Client: The target is ribonuclease P protein component 2 from a Candidatus Bathyarchaeota archaeon: MPERLRRRYLAIKLETEETFEKRKIINAIWDSIYQLFGEYGASKTGLSMIEHKEEKLLILRCHHKAVDMVRAAIAFITKIEDKPIAMHVIAVSGTIKALRRKITLTKGT

The starting design is a 65-residue minibinder: QELSEEEKEIAEEIVRFVVSVIRKNMGEDQAEEALERIIKRLKSSEYRGPIGEKKADLIEEELEQ

Backbone model:
């Protein structure tokens, strides 16, 4: 089986005093991707949101070759609707199971 | 517009990473145009802030090299 389109999962920790709906968060991520890489570049990411837990943790999925584009876009976000936010990629993995294990290990910091 | 030293270091790392990813994914002329647009957006009244202005300055430095 070809390995051309493998998936990667990213765990994103949100640091903000605000509560944002998941739709606004994912829209900000897409807007950043479009800003940095254009529509064509964005279409190559295969980005989707898998999970939004406790308003502080997102799990995203994208193509393995798009991980750096997604990390760059997330790092570049400083606000949503004029309210400050920081987003940190705290883990990247090829499976959700491995991702959750990594998330548990980083909670102690 | 006063950023802590940690915030400045983080902005520098972010810009370096973002510029490298853009250049990797685009041709030279297209990357330059993208960086110019990003600078303009970071400086716009809608998105202006001390961190955004620092990022814009850093990107301008990258273009001048």

Where do they meet?

Consultant: The binder's first two helices cover a hydrophobic patch formed by the target's Leu36, Phe37, Met69, Ala72, Ala75 and Phe76, bordered by its polar Gln35, Asp68 and Lys79. All structures and binding outcomes here are computed estimates, not measurements.

Client: What does valine in place of Ile38 do in the binder's second helix?

Consultant: Computed binding goes down. Ile38 rests against the target's Gln35, Leu36 and Phe76. Valine is a carbon shorter and may fill that space less well, though the mutant has no reliable pose to inspect.

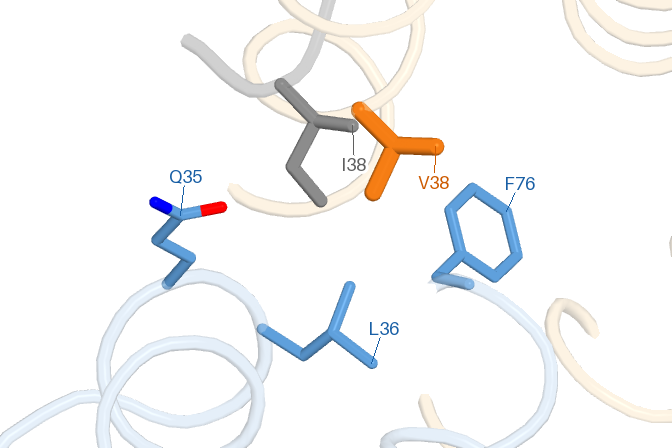
Valine in place of Ile38, with the old side chain gray, the new one orange, and target Gln35, Leu36 and Phe76 blue. Throughout, dashed lines are the polar contacts of just the one model drawn; only those that persist from model to model count as bonds in the text.

Client: And threonine in place of Val18, in the first helix?

Consultant: It is predicted to bind far more weakly. Val18 sits among the target's Leu36, Ala72 and Phe76. The mutant's placement is uncertain, but threonine is about valine's size, so burying its hydroxyl is the likely cost.

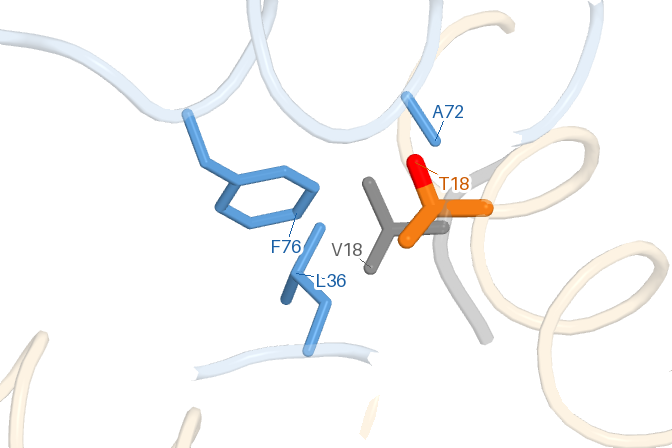
Threonine in place of Val18, beside target Leu36, Ala72 and Phe76.

Client: What about leucine in place of Ile14, a turn earlier?

Consultant: That scores far below the starting design. Ile14 lies against the target's Ala75 and Phe76, and leucine yields no dependable arrangement. Both are hydrophobic and equal in size, suggesting that the branching matters.

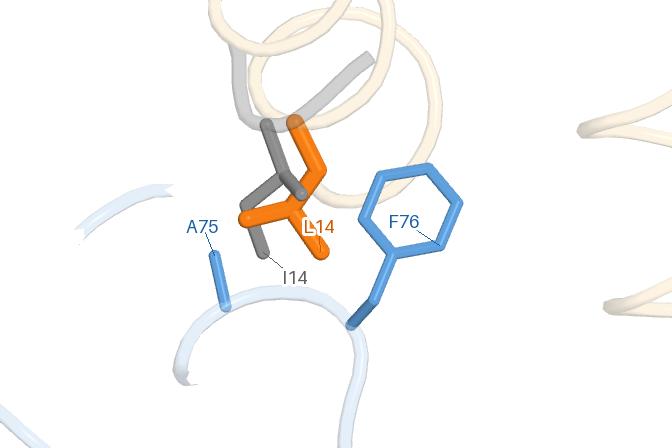
Leucine in place of Ile14, near target Ala75 and Phe76.

Client: How does aspartate in place of Lys55 fare, in the third helix?

Consultant: Computed binding drops sharply. Lys55 lies along the target's Phe76 and hydrogen-bonds to its backbone. Short, negative aspartate probably can do neither, although its own contacts are unresolved.

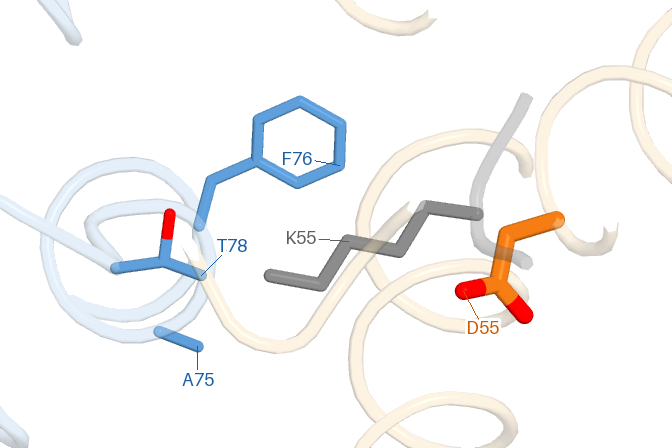
Aspartate in place of Lys55, overlaid on the earlier pose, with target Ala75, Phe76 and Thr78.

Client: Back in the first helix, what about histidine in place of Phe17?

Consultant: It is expected to hurt a great deal. Phe17 covers the target's Arg71 and Ala72, whereas the mutant cannot be placed with confidence. A smaller, more polar ring may cover that surface poorly.

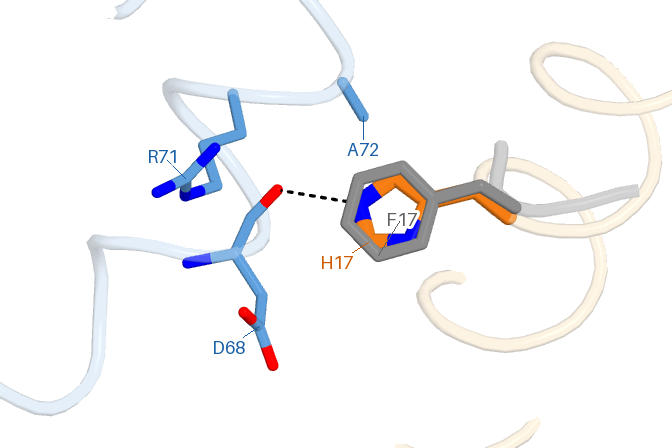
Histidine in place of Phe17, with target Asp68, Arg71 and Ala72.

Client: And asparagine in place of Val18?

Consultant: Predicted binding is much weaker. No trustworthy pose emerges, but an amide would probably lack hydrogen-bond partners among the target's Leu36, Ala72 and Phe76. Like threonine, it points to a nonpolar requirement.

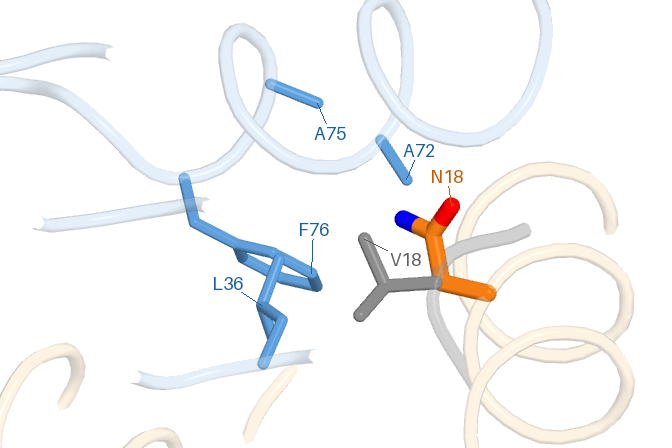
Asparagine in place of Val18, among target Leu36, Ala72, Ala75 and Phe76.

Client: Suppose phenylalanine in place of Ile14 comes with leucine in place of Phe17?

Consultant: The pair scores far below the starting design, which remains the current lead. The original residues span the target's Arg71, Ala72, Ala75 and Phe76, and relocating the ring may spoil that fit. With no reliable pose, this mutant cannot apportion the blame.

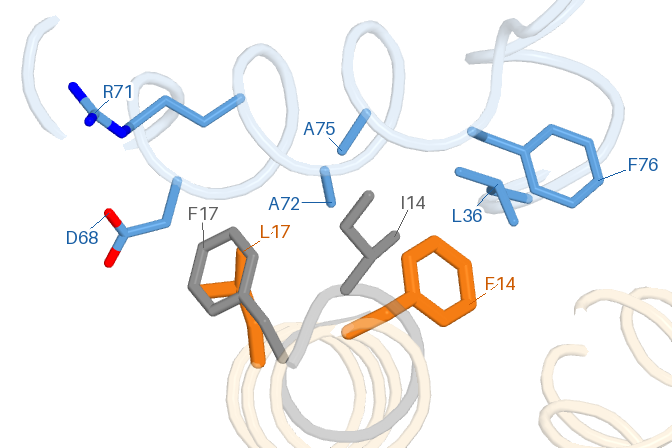
Phenylalanine in place of Ile14 and leucine in place of Phe17, near target Arg71, Ala72, Ala75 and Phe76.

Client: What does arginine in place of Tyr47 do, in the loop after the second helix?

Consultant: Computed binding goes up, making this the current lead. Both side chains only graze the target's Lys79, so local contacts don't explain it. Elsewhere, binder Lys24 gains a salt bridge to target Asp68, which may contribute.

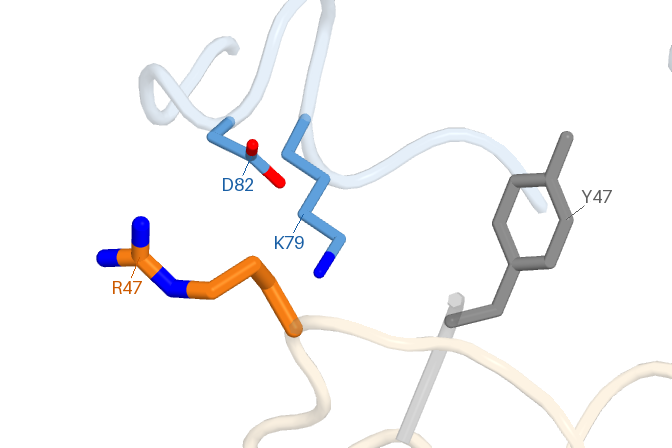
Arginine in place of Tyr47, with the old binder overlaid on the new pose, near target Lys79 and Asp82.

Client: On that design, how about tyrosine in place of Ile22, in the first helix?

Consultant: It is predicted to bind much more weakly. Ile22 nestles against the target's Leu36 and Phe37. Tyrosine's long ring may be too bulky there, though the mutant's position is uncertain.

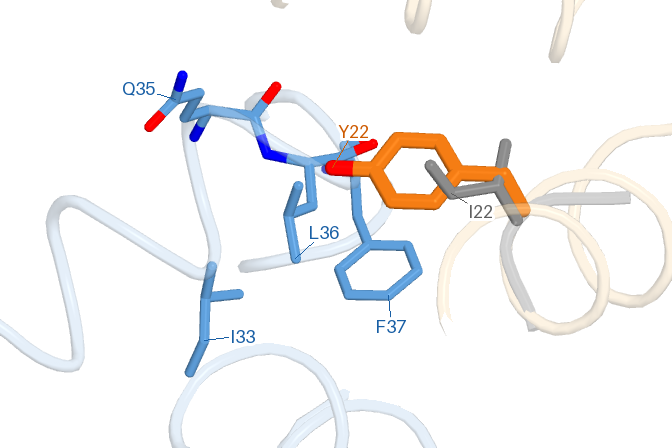
Tyrosine in place of Ile22, overlaid on the earlier pose, with target Ile33, Gln35, Leu36 and Phe37.

Client: And leucine in place of Phe17 by itself?

Consultant: That falls far below the current lead. Leucine keeps contact with target Ala72 but loses Arg71, and binder Val18 loses its own contact with Ala72. Taken with histidine, this suggests the position needs a broad, nonpolar ring.

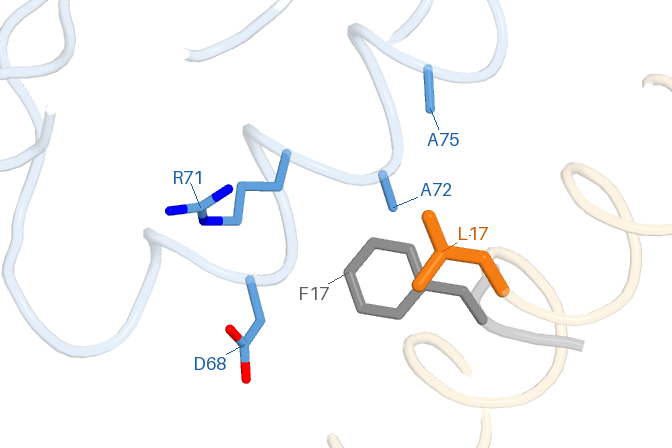
Leucine in place of Phe17, beside target Asp68, Arg71, Ala72 and Ala75.

Client: What about methionine in place of Ala34, in the second helix?

Consultant: Computed binding goes down steeply. Alanine only brushes the target's Leu36, while methionine presses against both Leu36 and Phe37. However, binder Arg37 loses its hydrogen bond to target Gln35, and binder Ile38 leaves target Phe76. The added bulk may wedge the helix away.

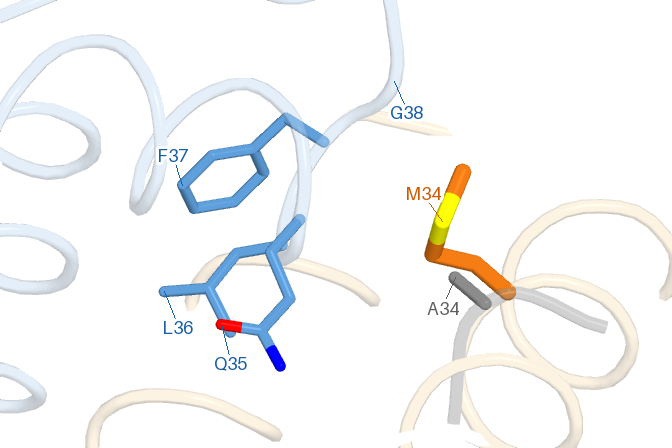
Methionine in place of Ala34, with target Gln35, Leu36, Phe37 and Gly38.

Client: How does histidine in place of Asn25 do, late in the first helix?

Consultant: It is predicted to bind more tightly and becomes the current lead. Asparagine touches the target's Met69. Histidine keeps that contact, and also leans on target Asp68 and hydrogen-bonds to it. A polar ring seems to suit this boundary between greasy and charged surface.

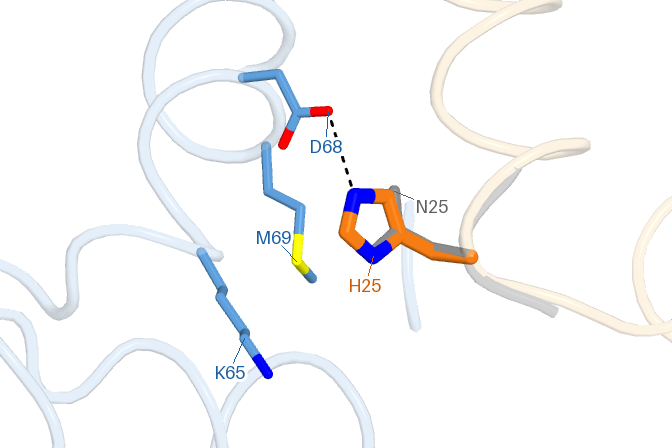
Histidine in place of Asn25, near target Lys65, Asp68 and Met69.

Client: And methionine in place of Arg37, in the second helix?

Consultant: That is expected to hurt badly. Arginine donates a hydrogen bond to the backbone of target Gln35, which methionine's side chain cannot do, and it finds no lasting contact. Binder Ile22, His25 and Met26 also lose interactions with target Leu36, Asp68 and Phe37 respectively, so arginine may help seat the wider interface.

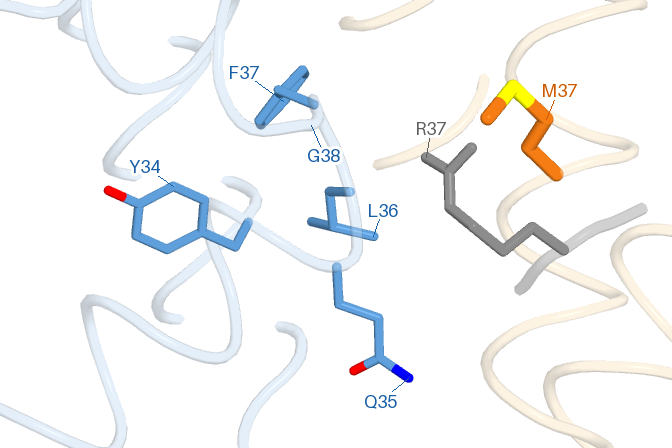
Methionine in place of Arg37, alongside target Tyr34 through Gly38.

Client: What about arginine in place of Ile10, in the first helix, together with aspartate in place of Ser45, in the loop?

Consultant: The pair scores above the current lead, and both changes carry forward. Unlike serine, Asp45 engages the target, forming a salt bridge with its Lys79. Binder Arg47 gains a backbone hydrogen bond to that lysine, plus packing and a salt bridge with target Asp82, although binder Leu42 leaves target Phe76. Position 10 has no stable target contact either way. Charge pairing in the loop is a plausible explanation, but neither change appears alone.

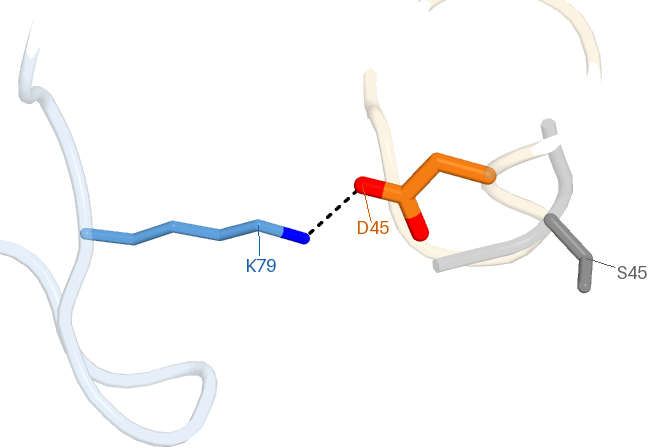
Aspartate in place of Ser45, beside target Lys79.

Client: What happens with alanine in place of Val21, in the first helix?

Consultant: Computed binding falls a long way. Valine reaches the target's Phe37, Asp68, Met69 and Ala72, while alanine retains only Phe37, probably leaving a hollow. Farther off, binder Ile38 parts from target Phe76, and the loop loses its Lys79 salt bridge and its packing against Asp82 on the target.

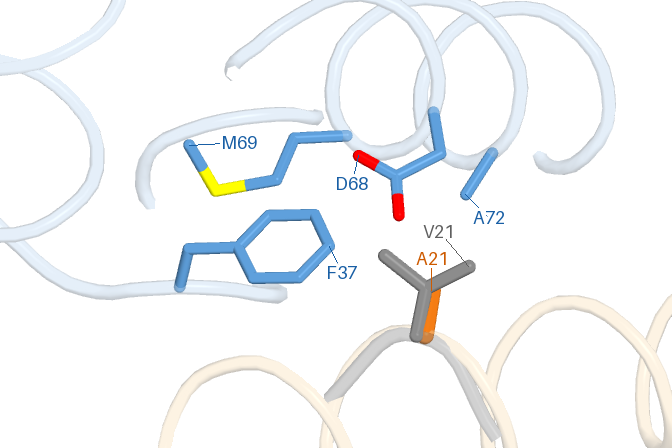
Alanine in place of Val21, among target Phe37, Asp68, Met69 and Ala72.

Client: And leucine in place of Ile38?

Consultant: The mutant is predicted to bind far more weakly. Leucine keeps the target's Leu36 and Phe76 but misses Gln35. Binder Asp45, Lys55 and Ile59 also lose links to target Lys79, Thr78 and Phe76 respectively. Since valine scores lower too, isoleucine's length and shape both appear to matter.

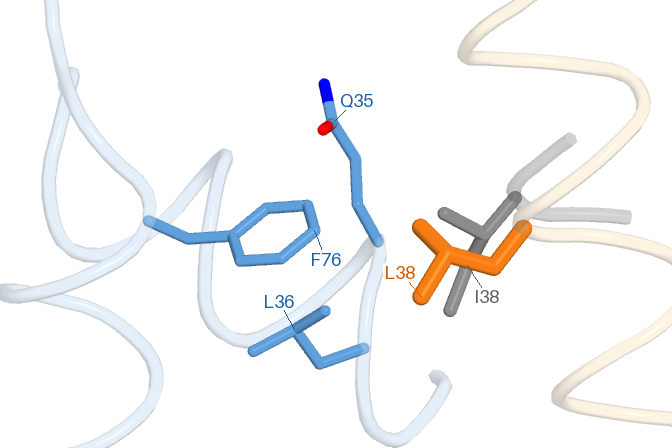
Leucine in place of Ile38, with target Gln35, Leu36 and Phe76.

Client: How about alanine in place of Glu6, early in the first helix, with alanine in place of Val21?

Consultant: Together they score far below the current lead. Position 6 makes no persistent target contact before or after. Ala21 again holds only target Phe37, and binder Lys55 loses its hydrogen bond to target Thr78. Ala21 is damaging alone, so it is the likelier cause.

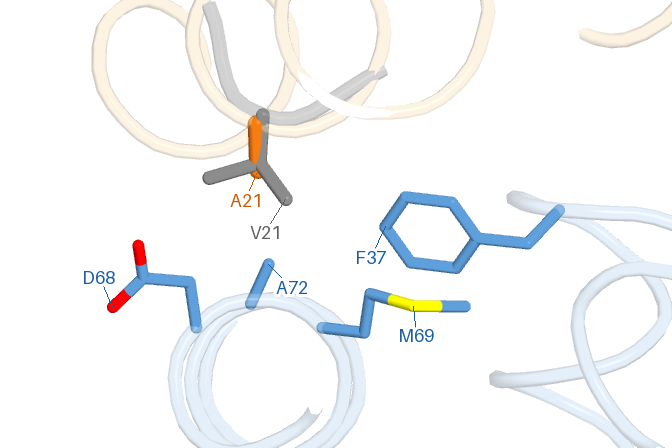
Alanine in place of Val21, facing target Phe37, Asp68, Met69 and Ala72.

Client: Which design is best overall?

Consultant: The one carrying Arg10, His25, Asp45 and Arg47 scores far above the start and has a confidently predicted interface: QELSEEEKERAEEIVRFVVSVIRKHMGEDQAEEALERIIKRLKSDERRGPIGEKKADLIEEELEQ

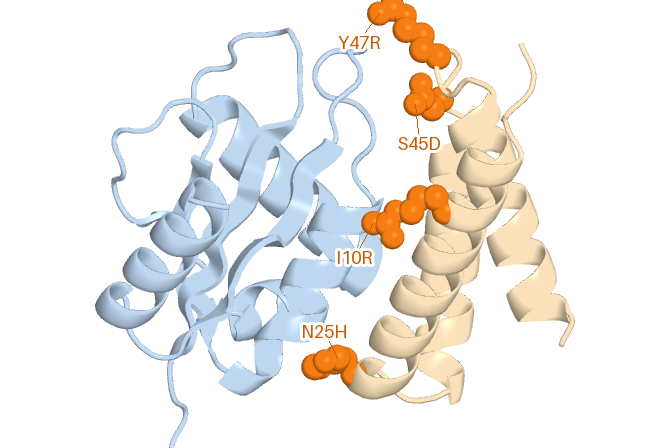
The final complex, with the target pale blue, the binder pale orange and the changed side chains as orange spheres.

Client: So what does this target want from a binder?

Consultant: The predictions favor closely fitted nonpolar side chains over the target's Leu36, Phe37, Ala72 and Phe76. On the binder, that means isoleucine at 14, 22 and 38, valine at 18 and 21, and phenylalanine at 17.

Around these, they favor long hydrogen-bond donors, Arg37 and Lys55, reaching the target's backbone. They also favor partners for its charges: binder Lys24 and His25 for target Asp68, Asp45 for target Lys79, and Arg47 for target Asp82.

They argue against shrinking or reshaping the central side chains, making them polar, adding bulk at 22 or 34, or removing those donors. The computed gains accompany new polar contacts at the rim, with the hydrophobic center kept intact.